Designing a nanobody against a Halomonas phage tail assembly protein

The target, a phage tail assembly protein from Halomonas: MDEHGTPEYLTYSGDGHCDIELDRMVTLASGVEVGALRMREPTVEDQVRHDEAKGSEAAKEIATMAHLCEMSPDDIKRLPLKSYKRLQEAYQGFLL

The starting nanobody binder: EVQLVESGGGLVQAGGSLRLSCVASGIDVSKTQLAWYRQPPGNERDWVATIFRKKIFYADSVKGRFTVSRDNAKNTLYLQMNSLEPEDTATYYCWDYTDKIWGQGTLVTVSS

In silico complex, binder last:
Amino acid sequence: MDEHGTPEYLTYSGDGHCDIELDRMVTLASGVEVGALRMREPTVEDQVRHDEAKGSEAAKEIATMAHLCEMSPDDIKRLPLKSYKRLQEAYQGFLL
Amino acid sequence: EVQLVESGGGLVQAGGSLRLSCVASGIDVSKTQLAWYRQPPGNERDWVATIFRKKIFYADSVKGRFTVSRDNAKNTLYLQMNSLEPEDTATYYCWDYTDKIWGQGTLVTVSS
Repeated sequence: MDEHGTPEYLTYSGDGHCDIELDRMVTLASGVEVGALRMREPTVEDQVRHDEAKGSEAAKEIATMAHLCEMSPDDIKRLPLKSYKRLQEAYQGFLL
Repeated sequence: EVQLVESGGGLVQAGGSLRLSCVASGIDVSKTQLAWYRQPPGNERDWVATIFRKKIFYADSVKGRFTVSRDNAKNTLYLQMNSLEPEDTATYYCWDYTDKIWGQGTLVTVSS
């Protein structure tokens, strides 16, 4: 945690993004290796898209995370759960 | 416009060392997820190492032999390659994950 209560692996920028450091490298479906992900700030349109989507709450959340990180839902599903929890924390940080 | 320009490749004997440079423009290397990849002749591109802020990750095949560093004043990423082996022969590329930009590559040939 830094002095503001933000985990050290999250960095919010002034341009409306959060960089999320991972604890290990992750291979995306494209074959690209990543050690950090980038999430844009959710908008009302993103919330409407989520609310209108079909499927389980888990499937809808995964689709939302994929959209915000410019990843596929399959890429999100392949993440270690520890990495996925960091995405959830990043999302919550935008809502404060 | 984002550009990455690699240099420092060449011919070296097994056991030798080389330092590769990747000079960046249009981004800040201290805040960007950058990586080294290599493509051996006739093979697929392989991941070598990734740096983002304070974290550096290495492929198992190069761990302990290769070191990534950067010089923020020169906006340059380095790859120090020690104890080179013939299987390290490849074209080495710098990669910017955010902008999806590759450099043009620099050829490293390790002779036995």

The site consists mostly of target strands, with nonpolar Leu28, Val34 and Ala36, charged Asp19, Glu21 and Arg38, and Met25 in a loop. The binder meets it with all three CDR loops and the framework residues Tyr37 and Trp47. Numbering runs sequentially along each chain, without an antibody scheme. All structures and outcomes here are computed predictions that have not been verified by measurement.

Each variant is compared with the working design, the best so far, which begins as the starting nanobody.

Problem: After Q33E in CDR1, does the binder attach to the target better than before?

Solution: Yes, it is predicted to attach better, and Q33E enters the working design. Like glutamine, the binder's Glu33 hydrogen-bonds to the backbone of target Gly35 and Ala36 and rests against Ala36. It also lies against Gly35, which suggests a snugger fit.

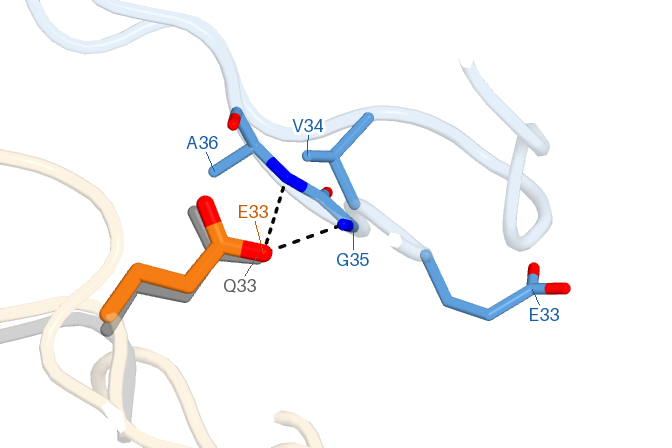
Q33E, with the old side chain in gray, the new one in orange, and target Glu33, Val34, Gly35 and Ala36 in blue. In every panel, a dashed line is a polar contact in that particular model; only those that persist from model to model count as bonds in the text.

Problem: Should the K55R variant, in CDR2, bind worse than the working design?

Solution: Yes, it is expected to bind far worse. The binder's Lys55 sits near target Arg86, another positive charge. Arginine may aggravate that repulsion with its larger charged group, but the variant has no reliable modelled placement to confirm this.

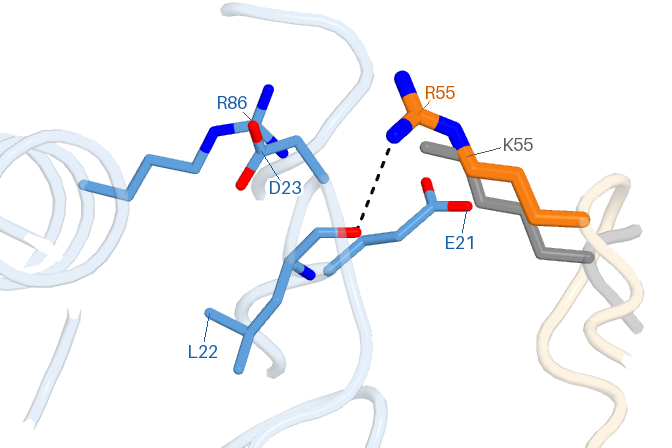
K55R beside target Glu21, Leu22, Asp23 and Arg86.

Problem: Is the T32V variant, in CDR1, worse at binding than the working design?

Solution: No, it is predicted to be better, and T32V is kept. Neither side chain makes a lasting target contact. Elsewhere, binder Lys31 gains a backbone hydrogen bond to target Arg38, and binder Arg53 gains a salt bridge with target Glu21. Trading a hydroxyl for a methyl may help indirectly by settling the loop.

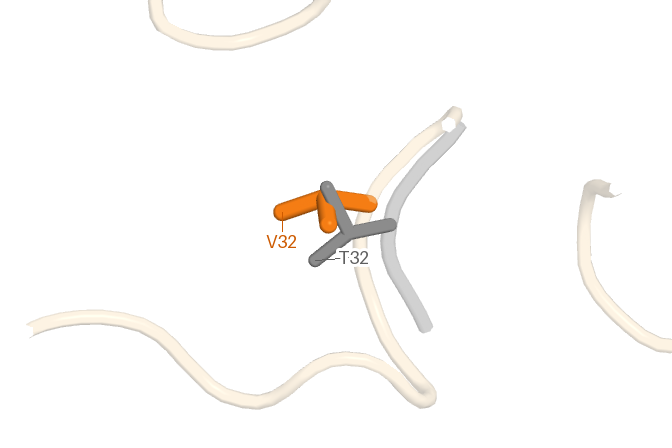
T32V, with no target residue near enough to draw.

Problem: Would Y97F, in CDR3, hurt how the binder sticks?

Solution: Yes, it is predicted to hurt badly. The binder's Tyr97 covers target Leu28, Val32 and Val34, and phenylalanine keeps these contacts while adding Leu37. The contacts do not explain the loss, though it implies that the tyrosine hydroxyl matters.

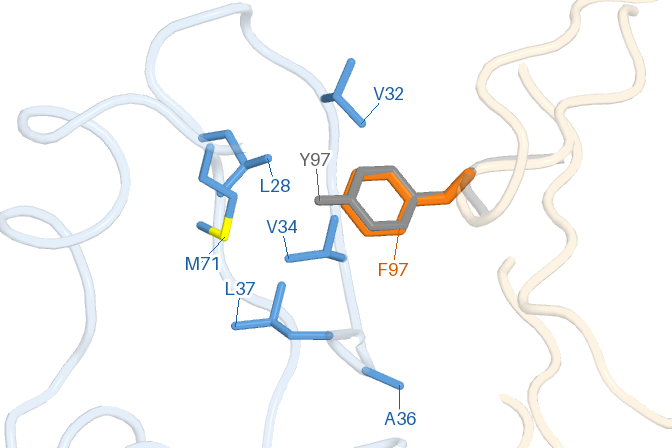
Y97F among target Leu28, Val32, Val34 and Leu37.

Problem: Does E33R, in the binder's CDR1, bring about stronger binding?

Solution: No, predicted binding weakens sharply, and no dependable complex emerges. Glutamine and glutamate both hydrogen-bond to the backbone of target Gly35 and Ala36. Arginine is longer and lacks their side-chain oxygen for accepting such bonds, so it probably cannot take their place.

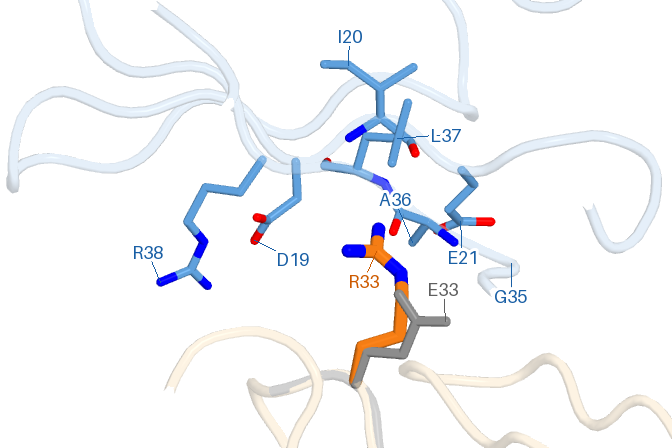
E33R laid onto the earlier design's pose, near target Asp19, Glu21, Gly35, Ala36 and Arg38.

Problem: Does F57L, in CDR2, raise, lower or preserve binding?

Solution: It greatly lowers predicted binding. The binder's Phe57 lies against target Arg24 and Met25, whereas with leucine the binder's position becomes uncertain. Leucine is also hydrophobic, so the broad, flat ring may be what this surface needs.

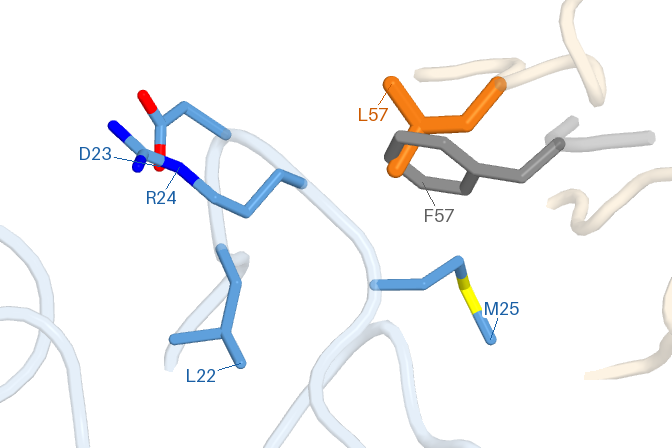
F57L beside target Leu22, Asp23, Arg24 and Met25.

Problem: Can you say whether the binder attaches better after Y97L in CDR3?

Solution: It is predicted to attach far less well. Tyrosine spans target Leu28, Val32 and Val34, but the leucine variant cannot be placed with confidence. Since phenylalanine also fares poorly, hydrophobicity alone seems insufficient here.

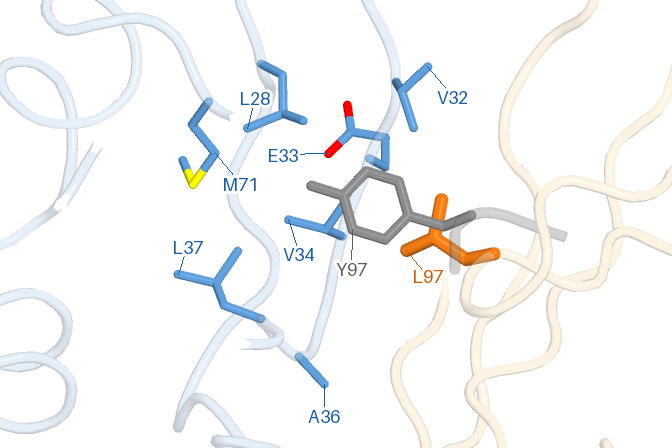
Y97L among target Leu28, Val32, Val34 and Met71.

Problem: Should the F52M variant, in CDR2, bind worse than the working design?

Solution: Yes, its computed binding is much worse. The binder's Phe52 stretches across target Asp19, Glu21 and Ala36, while methionine yields no trustworthy arrangement. A flexible chain probably substitutes poorly for the rigid ring.

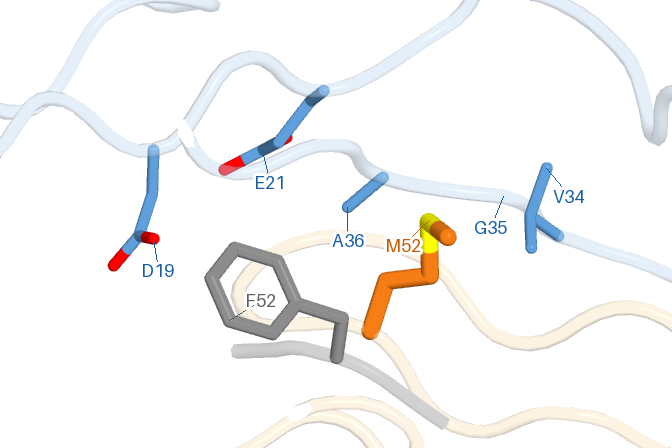
F52M laid onto the earlier design's pose, near target Asp19, Glu21 and Ala36.

Problem: Is the F52D variant, at the same position, worse at binding?

Solution: Yes, it is predicted to be far worse, with no clear way of docking. Aspartate removes the ring that covers target Asp19, Glu21 and Ala36, and its negative charge would likely repel the two acidic residues.

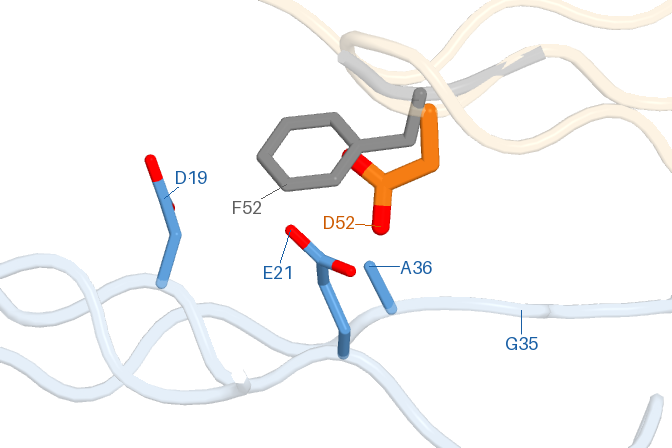
F52D laid onto the earlier design's pose, near target Asp19, Glu21, Gly35 and Ala36.

Problem: Would T50I, in CDR2, hurt the binder's hold on the target?

Solution: Yes, it is expected to hurt severely. The binder's Thr50 touches target Met25, and with isoleucine the modelled complex becomes unreliable. A nonpolar side chain might seem a good partner for methionine, but there may be no room for it, or the hydroxyl may be needed.

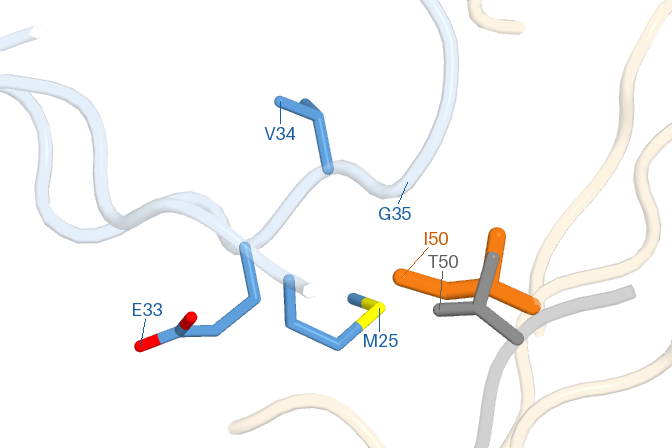
T50I beside target Met25, Glu33, Val34 and Gly35.

Problem: Does R53H, in CDR2, give stronger binding than the working design?

Solution: No, predicted binding weakens. The binder's Arg53 leans on target Thr11 and forms a salt bridge with Glu21, while histidine only grazes Glu21. Shorter and mostly neutral, it probably lacks the reach and charge required. Binder Lys55 is no longer close to target Arg86, but any relief does not compensate.

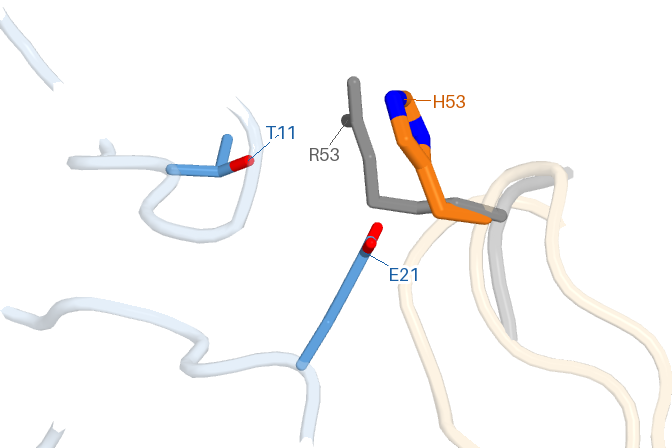
R53H beside target Thr11 and Glu21.

Problem: Does K31E, in CDR1, raise, lower or preserve binding?

Solution: It lowers computed binding. Lysine and glutamate both make the backbone hydrogen bond to target Arg38, so the contacts leave the cost of this charge reversal unexplained.

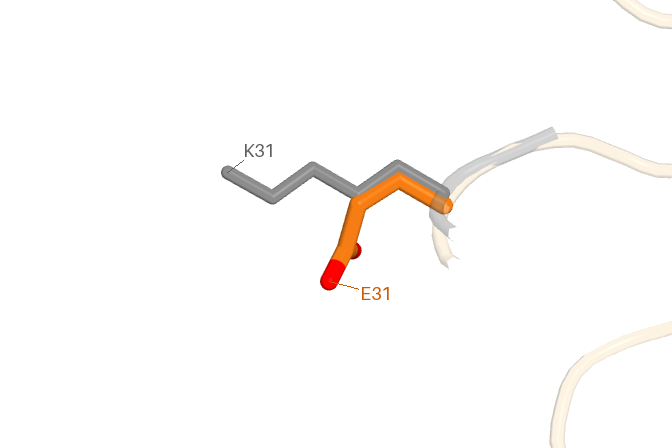
K31E, with no target residue close enough to appear.

Problem: After K55Y in CDR2, does the binder attach better?

Solution: No, it is predicted to attach much less well. Tyrosine removes the positive charge near target Arg86, yet no convincing bound structure results. Arginine keeps that charge and also fares badly, so added bulk may be the shared difficulty.

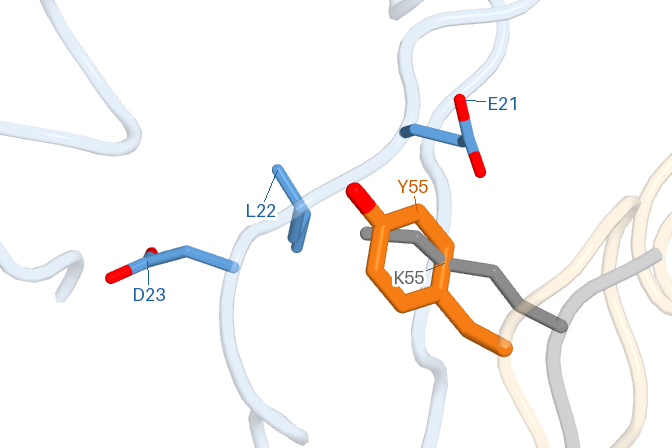
K55Y beside target Glu21, Leu22 and Asp23.

Problem: Should the F52I variant, in CDR2, bind worse than the working design?

Solution: Yes, it is expected to bind far worse. The ring's contacts with target Asp19, Glu21 and Ala36 give way to an uncertain placement. Branched, flexible and acidic replacements all lose heavily, which points to a need for the aromatic shape.

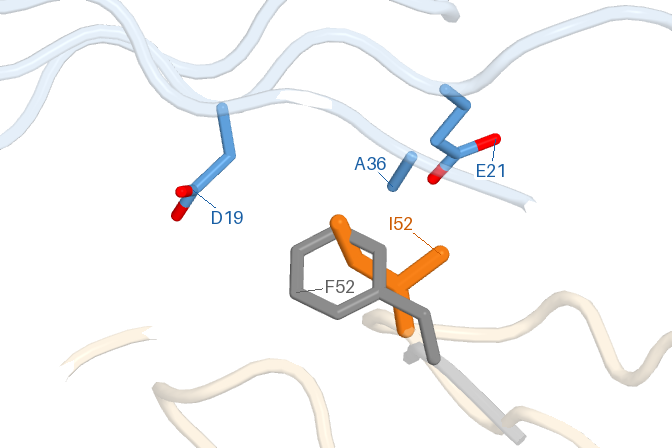
F52I beside target Asp19, Glu21 and Ala36.

Problem: Is the F57M variant, in CDR2, worse at binding than the working design?

Solution: Yes, it is predicted to be much worse. Methionine still touches target Met25 but loses Arg24. Binder Arg53 also loses its salt bridge with target Glu21, and binder Lys55 parts from target Arg86. Together with the leucine result, this suggests that the ring helps seat CDR2.

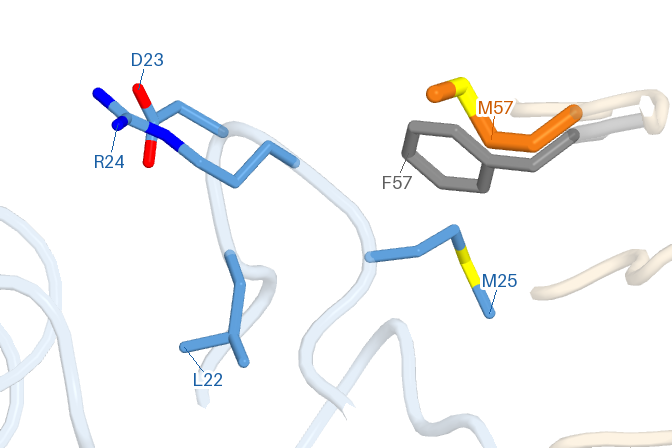
F57M beside target Leu22, Asp23, Arg24 and Met25.

Problem: Would T98F, in CDR3, hurt how the binder sticks?

Solution: No, it is predicted to help, and T98F is kept. Threonine touches only target Arg38, whereas phenylalanine also reaches Asp19, Ala36 and Leu37. The larger ring probably covers strand surface that threonine leaves exposed. Binder Lys55 also no longer sits near target Arg86.

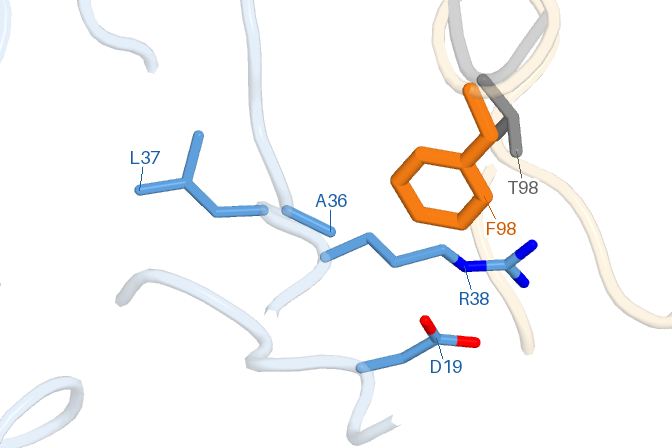
T98F beside target Asp19, Ala36, Leu37 and Arg38.

The best design overall carries T32V/Q33E/T98F. It is predicted to bind far better than the starting nanobody, and its interface is modelled with confidence.

Its sequence: EVQLVESGGGLVQAGGSLRLSCVASGIDVSKVELAWYRQPPGNERDWVATIFRKKIFYADSVKGRFTVSRDNAKNTLYLQMNSLEPEDTATYYCWDYFDKIWGQGTLVTVSS

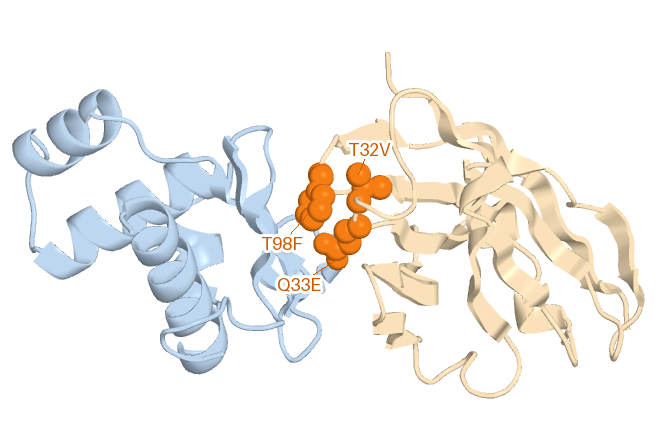
The whole complex, with the target in pale blue, the binder in pale orange and the T32V/Q33E/T98F side chains as orange spheres.

Against this target, the predictions favor aromatic packing combined with hydrogen bonds to the target's backbone. The binder's Phe52 covers target Asp19, Glu21 and Ala36, its Phe57 and Trp47 meet Met25, its Tyr97 spans Leu28, Val32 and Val34, and its Phe98 extends over Asp19 and Ala36 to Arg38. For the hydrogen bonds, glutamate is favored at binder position 33, facing target Gly35 and Ala36, while binder Tyr37, untested here, bonds to target Glu33.

Around that core, the predictions favor valine at binder position 32, a small threonine at 50, a long, positive arginine at 53, and lysines at 31 and 55. They argue against trading the rings at 52, 57 or 97 for nonaromatic side chains, dropping the hydroxyl of Tyr97, adding bulk at 50 or 55, and reversing the charge at 31 or 33.